Side-chain changes in a minibinder against ClpS

The target is the ATP-dependent Clp protease adapter protein ClpS from Nitrospirota.

Target sequence: MATQPSTKLASHLKQRLTLIPRFKVLLHNDDRNSMQHVVGVLRRVFRISRERAEQIMLEAHQKGIALCAVEPLETAELHRDQLVSASLTATIEPE

Starting binder sequence: NARLIATHETLTEAYELVKKSAAKKLFRKLEKNFKKFLKVFDAVINKGDESKKPEAYMLLGKLQEILEEIIKKEEERERRASQ

The two are predicted to dock like this:
Amino acid sequence: MATQPSTKLASHLKQRLTLIPRFKVLLHNDDRNSMQHVVGVLRRVFRISRERAEQIMLEAHQKGIALCAVEPLETAELHRDQLVSASLTATIEPE
Amino acid sequence: NARLIATHETLTEAYELVKKSAAKKLFRKLEKNFKKFLKVFDAVINKGDESKKPEAYMLLGKLQEILEEIIKKEEERERRASQ
Repeated sequence: MATQPSTKLASHLKQRLTLIPRFKVLLHNDDRNSMQHVVGVLRRVFRISRERAEQIMLEAHQKGIALCAVEPLETAELHRDQLVSASLTATIEPE
Repeated sequence: NARLIATHETLTEAYELVKKSAAKKLFRKLEKNFKKFLKVFDAVINKGDESKKPEAYMLLGKLQEILEEIIKKEEERERRASQ
């Protein structure tokens, strides 16, 4: 088949990616963990900057819940479990 | 393993689409990570090494990120080409 102009690549890729389900990892507010602990755990688990981890922590505090990441089911489950193992409250749900 | 197998098929189709479209710099990044994923996928599915399954899903997520970056670059290029 003759190659199409690359103007169709983006739509075809998007079409394929919709077939791979992704999950939100959500951090819930709690009052029992220090700011330093929450930020430290988020940095280790998600390999994000201190600034991004602080933003997530503050959002959870202000809104009761914050989005940490959007990722495949098994990765989201692993990260949820790591957060829970560090005494944080976390859930996953479909994007 | 059914979900990993289905995702492998989807990622393979996406990889071939990018390969055919000659997206240069981002294709090299995609190719490197896809080859790594294929080795880990083979270890899990064909050799039964369940200990490699977390790595397989981590690489899957990385491939999705790379493909999203390619999509954004292609959308920008398409927008410029239509001016």

All structures and binding outcomes here come from a computational model's assessment of each variant's interface, not from measurement.

The first variant changes binder Glu74 to Lys and Glu75 to Val, and is predicted to destabilize the complex. In the starting design, Glu74 rests against target Leu9 and Glu75 forms a salt bridge with target Lys14. The variant cannot be placed reliably on the target, but removing that bridge while adding positive charge nearby is a plausible cause.

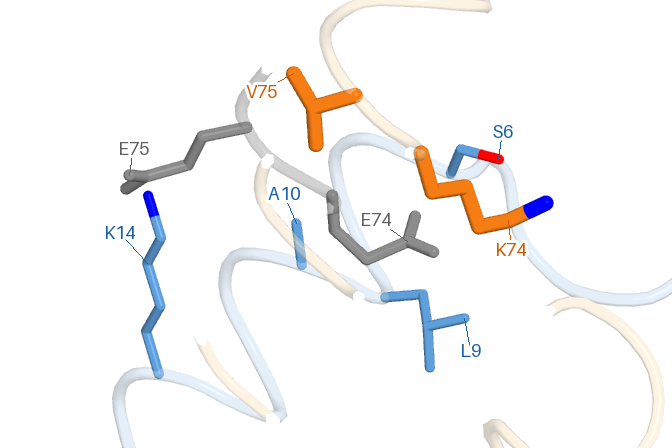
Binder Glu74 to Lys and Glu75 to Val, with old side chains in gray, new ones in orange, and target Ser6, Leu9, Ala10 and Lys14 in blue. Here and below, any dashes link polar atoms that lie close in one sampled model; the text follows the consensus of the predictions, so the two can differ.

Changing binder Arg3 to Ile and Ile71 to Phe is also predicted to destabilize the complex. Arg3 originally pairs with target Glu74, while Ile71 sits among target Leu13, Lys14 and Leu17. The new binding geometry is uncertain, so the lost charge pair and crowding by the ring both remain possible explanations.

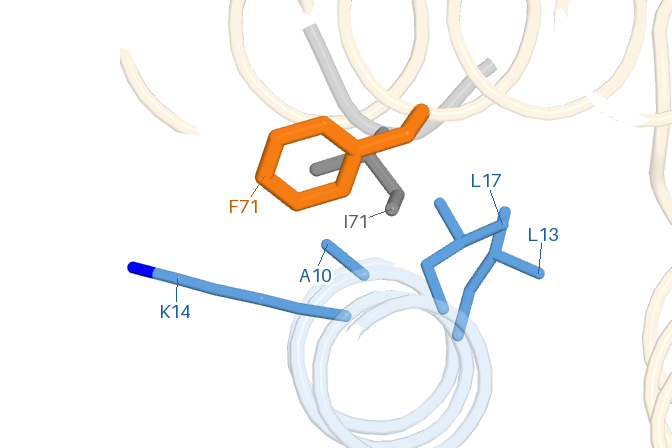
Binder Ile71 to Phe, with target Ala10, Leu13, Lys14 and Leu17.

With binder Met58 to Phe and Leu67 to Arg, the prediction is a less stable complex, and the starting design remains the running best. Met58 only grazes target Thr75, whereas Leu67 lies against target Leu17. No dependable bound structure emerges, though a charge on that hydrophobic patch seems unfavorable.

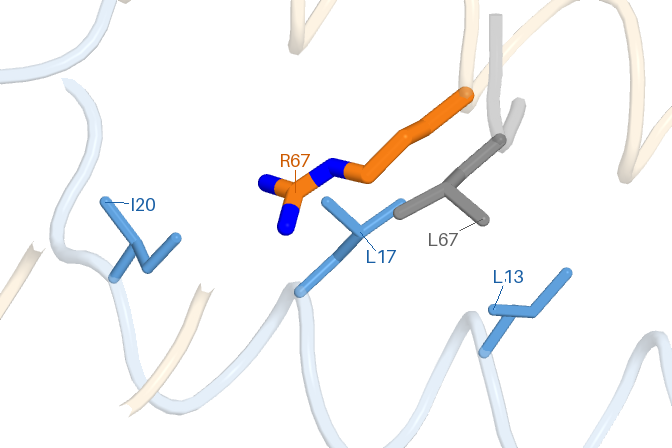
Binder Leu67 to Arg beside target Leu13, Leu17 and Ile20.

Binder Val18 to Ala together with Tyr57 to Trp is predicted to stabilize the complex greatly. On the binder's third helix, Tyr57 contacts and hydrogen bonds to target Glu74. Trp gives up the hydrogen bond but spans target Pro72 and Glu74, while binder Leu60 loses touch with Pro72. On the first helix, Ala18 keeps little of valine's contact with target Leu13, and elsewhere binder Glu74 gains target Ala10. A broader ring or extra room at position 18 could be responsible. Both changes carry forward into the running best.

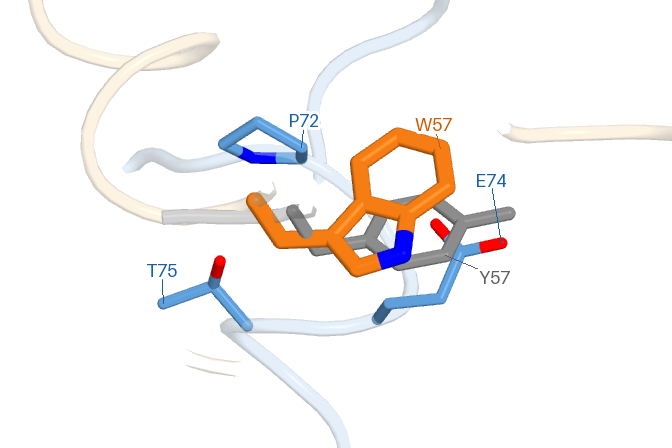
Binder Tyr57 to Trp, with target Pro72, Glu74 and Thr75.

Next, binder Leu17 to Phe and Ile71 to Leu are predicted to destabilize the complex. Phe17 keeps leucine's contacts with target His12 and Leu13 and adds Leu9. Leu71 retains target Lys14 but trades Leu13 and Leu17 for Ala10. Leaving those target leucines may cost more than the ring gains, although the two effects cannot be separated.

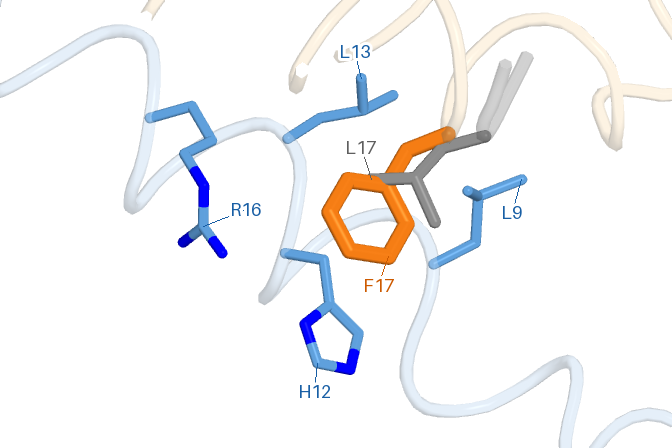
Binder Leu17 to Phe near target Leu9, His12, Leu13 and Arg16.

On its own, binder Ala14 to Leu is predicted to stabilize the complex. From the first helix, alanine scarcely reaches target Leu13 and Arg16, whereas leucine packs against both and against target Leu17. It probably fills a hydrophobic gap between the helices. Other contacts shift too: binder Leu60 now meets target Ile20 and Pro72, and binder Trp57 leaves Pro72. This variant becomes the running best.

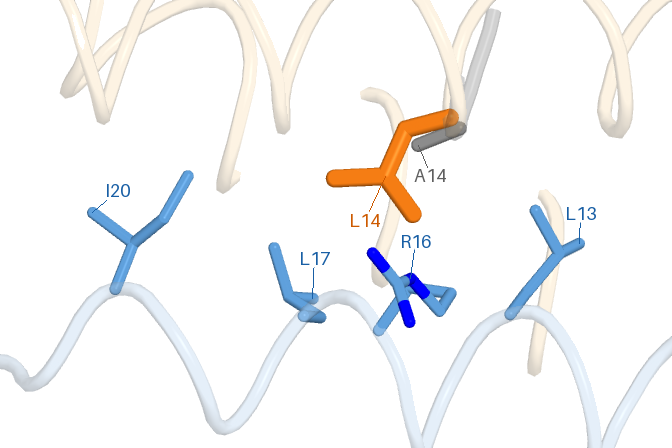
Binder Ala14 to Leu, with target Leu13, Arg16, Leu17 and Ile20.

Combining binder Lys20 to Met with Gly61 to Met gives a predicted destabilization. Position 20 touches target Leu9 either way. Gly61 only skims target Pro72, while Met61 reaches target Glu71, Pro72 and Thr75. However, binder Thr7 loses target Ile20 and binder Glu68 loses target Leu17, so the added bulk may disturb how the helices sit.

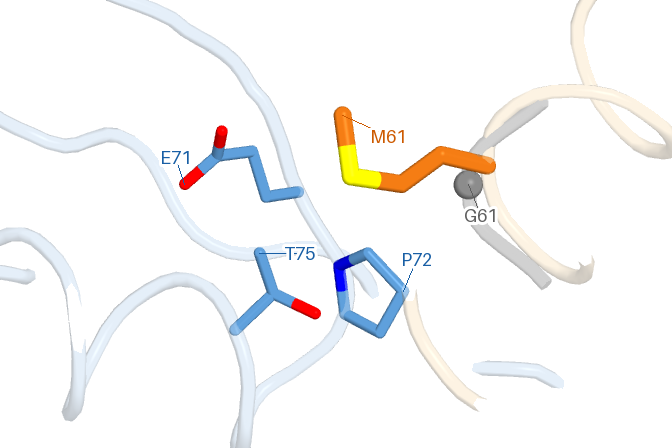
Binder Gly61 to Met beside target Glu71, Pro72 and Thr75.

The variant with binder Arg3 to Lys and Leu67 to Trp is predicted to destabilize the complex severely. Lys3 preserves the salt bridge to target Glu74, and Trp67 still meets target Leu17. Elsewhere, binder Thr7 and Glu78 lose target Ile20 and Lys8, respectively. Tryptophan may be too large here, but the contacts do not readily explain so big a drop.

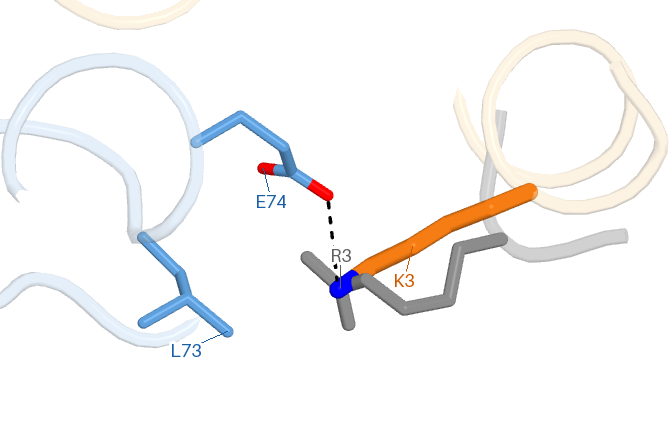
Binder Arg3 to Lys, with target Leu73 and Glu74.

A less stable complex is predicted for binder Arg3 to Glu plus Leu14 to Ile. Glu3 replaces the salt bridge to target Glu74 with a like charge that hardly makes contact. Ile14 holds target Arg16 and Leu17 but misses Leu13, perhaps because it branches closer to the backbone than leucine does. Either loss could matter.

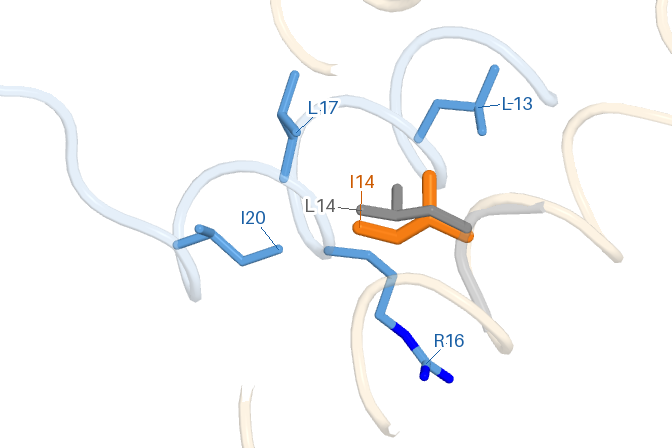
Binder Leu14 to Ile near target Leu13, Arg16, Leu17 and Ile20.

The single change of binder Leu11 to Glu is predicted to destabilize the complex strongly. In the running best, this first-helix leucine lies against target Ile20. The variant has no trustworthy bound arrangement, but a carboxylate would presumably pay heavily for shedding water beside that nonpolar side chain.

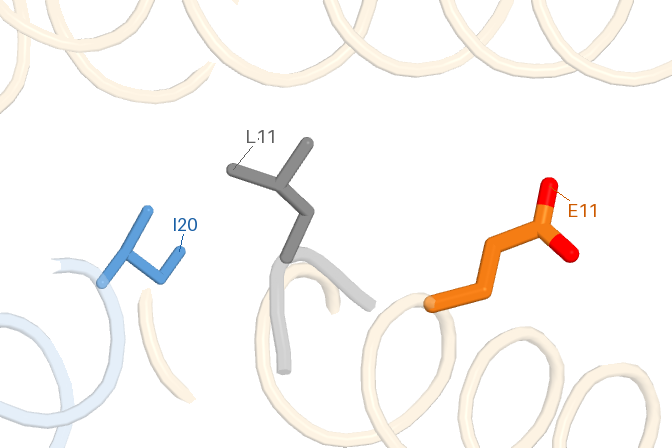
Binder Leu11 to Glu, laid onto the earlier design's pose, with target Ile20.

Binder Leu60 to Tyr and Leu67 to Ser together bring a large predicted destabilization. Tyr60 keeps target Ile20 and Pro72 and hydrogen bonds to the Ile20 backbone, while binder Gln64 loses its own bond to that backbone. Ser67 still touches target Leu17 but offers much less nonpolar surface, and binder Leu11 comes away from target Ile20. The new hydrogen bond seems only to replace an existing one while packing suffers.

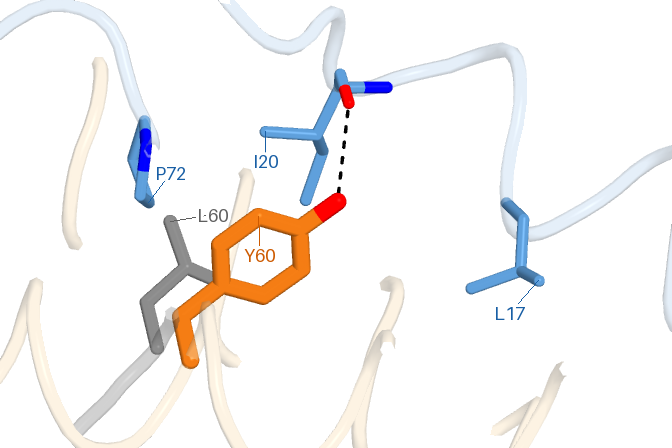
Binder Leu60 to Tyr, with target Leu17, Ile20 and Pro72.

Changing binder Glu13 to Ala and Leu14 to Phe is predicted to destabilize the complex sharply. Ala13 gives up the salt bridge with target Arg16 and makes no lasting contact. Phe14 keeps target Arg16 and Leu17 but exchanges Leu13 for Ile20. Like isoleucine, it may fit this site less well than leucine, though the missing bridge could also account for the result.

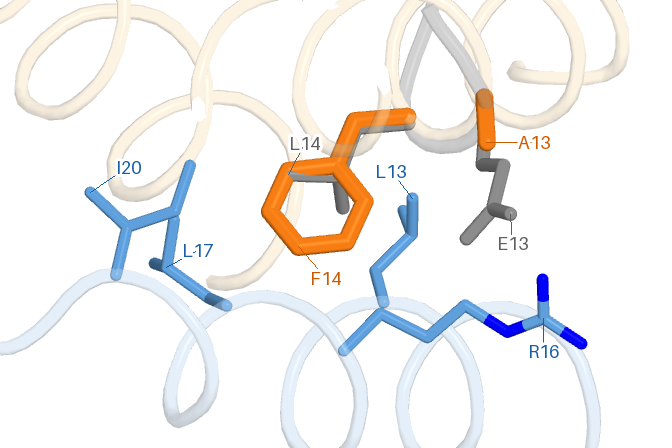
Binder Glu13 to Ala and Leu14 to Phe beside target Leu13, Arg16, Leu17 and Ile20.

Binder Val44 to Ile with Trp57 to Phe leaves predicted stability essentially unchanged, so neither is kept. Position 44, on the second helix, has no persistent target contact in either form. Phe57 stays against target Glu74 and adds Leu78 and a backbone hydrogen bond to Thr75. Gains and losses elsewhere may balance, as binder Glu68 pairs with target Arg22 while binder Gln64 loses its bond to target Ile20.

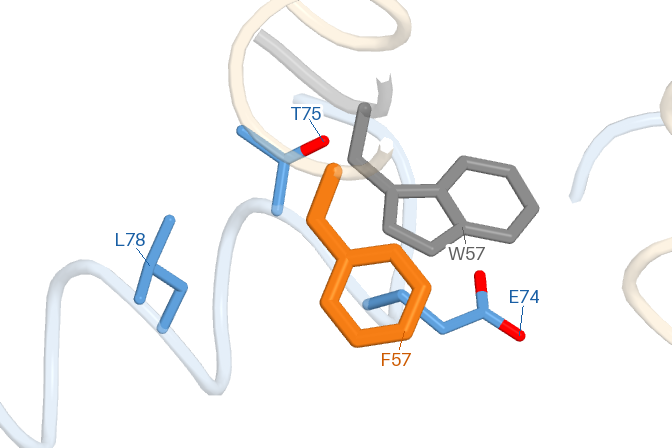
Binder Trp57 to Phe, with target Glu74, Thr75 and Leu78.

Binder Leu17 to Ile is predicted to be about neutral, and the running best stays as it is. Both side chains lie against target His12 and Leu13, suggesting that this spot accepts either branching pattern.

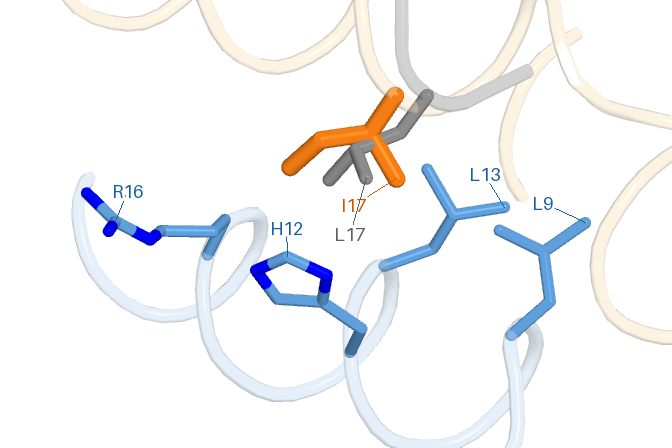
Binder Leu17 to Ile near target Leu9, His12, Leu13 and Arg16.

Taken alone, binder Trp57 to Val is predicted to destabilize the complex greatly. Valine keeps target Glu74 and even adds Thr75 and Leu78, but binder Thr10 loses target Leu19, and binder Leu60 and Gln64 lose their interactions with target Ile20. Since Phe appears tolerated, a broad ring here may help seat the rest of the interface.

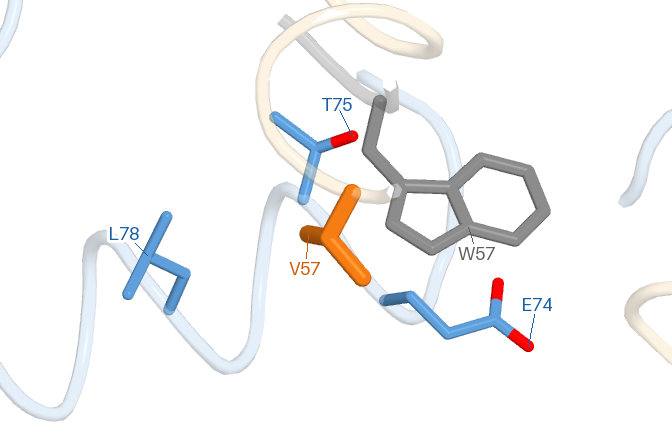
Binder Trp57 to Val, with target Glu74, Thr75 and Leu78.

For binder Leu60 to Met, the prediction is a much less stable complex. Leucine bridges target Ile20 and Pro72, whereas methionine finds no steady contact, and binder Gln64 lets go of target Ile20 and Arg22. Hydrophobicity alone seems insufficient, and leucine's compact branch probably suits this space better than a flexible chain.

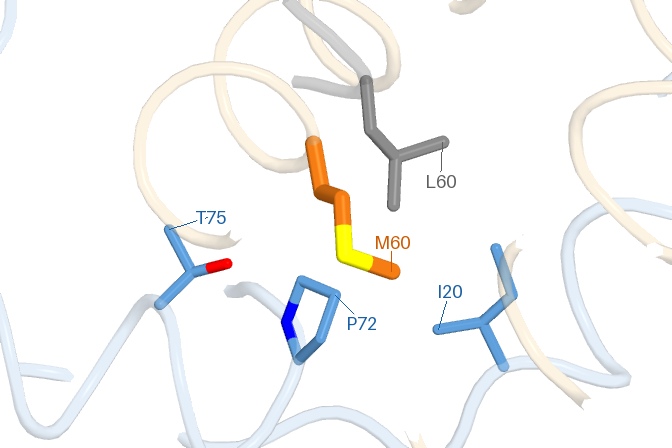
Binder Leu60 to Met beside target Ile20, Pro72 and Thr75.

Binder Gln64 to Asn and Glu65 to Asp are together predicted to stabilize the complex, and both are kept. Gln64 contacts target Leu17, Arg22 and the Ile20 backbone, while the shorter Asn rests on target Pro72 instead. Position 65 makes no lasting contact either way. Binder Glu68 gains a salt bridge with target Arg22 and binder Gly61 a backbone hydrogen bond to target Thr75, although binder Thr7 and Leu11 leave target Ile20. The third helix may settle more favorably, but neither change is tested alone.

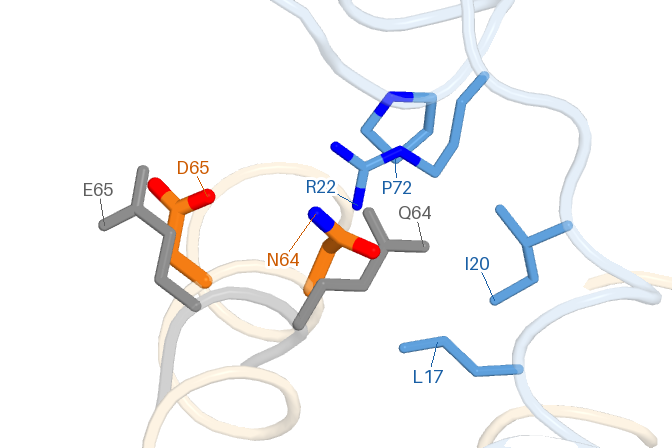
Binder Gln64 to Asn and Glu65 to Asp, with target Leu17, Ile20, Arg22 and Pro72.

That variant is the best overall, with a complex predicted to be far more stable than the starting one. It carries Ala14 to Leu, Val18 to Ala, Tyr57 to Trp, Gln64 to Asn and Glu65 to Asp.

Final binder sequence: NARLIATHETLTELYELAKKSAAKKLFRKLEKNFKKFLKVFDAVINKGDESKKPEAWMLLGKLNDILEEIIKKEEERERRASQ

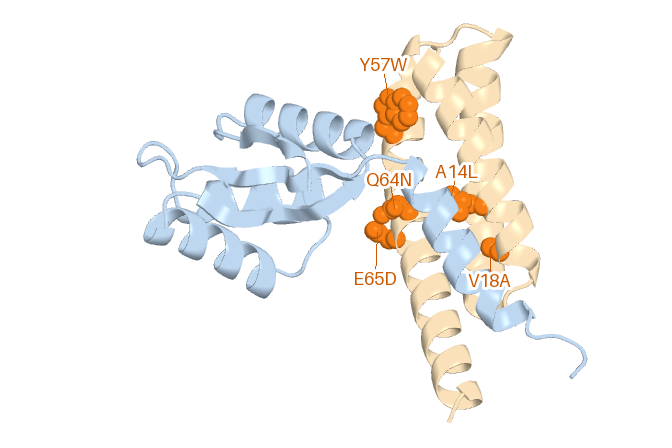
The whole final complex, with the target in pale blue, the binder in pale orange and side chains that differ from the start as orange spheres.

The predictions favor a binder whose first and third helices cover target Leu13, Leu17, Ile20 and Pro72 with closely fitting nonpolar side chains. The clearest preferences in the binder are leucine at 14 and 60 and a large ring at 57, either Trp or apparently Phe. Position 17 accepts Leu or Ile. Binder Ala18, Gly61, Asn64, Asp65, Leu67 and Ile71 are supported only by paired changes. Around this core, the favored design matches charges: binder Arg3 with target Glu74, and binder Glu13, Glu68 and Glu75 with target Arg16, Arg22 and Lys14, respectively.

In the binder, the predictions argue against Glu at 11, Val at 57 and Met at 60. More tentatively, they disfavor breaking the salt bridges, adding bulk at 61 or 71, and putting a charged, small polar or very large residue at 67. Extra contacts at one position are no assurance of better predicted binding, so each side chain is best judged by how the whole interface responds.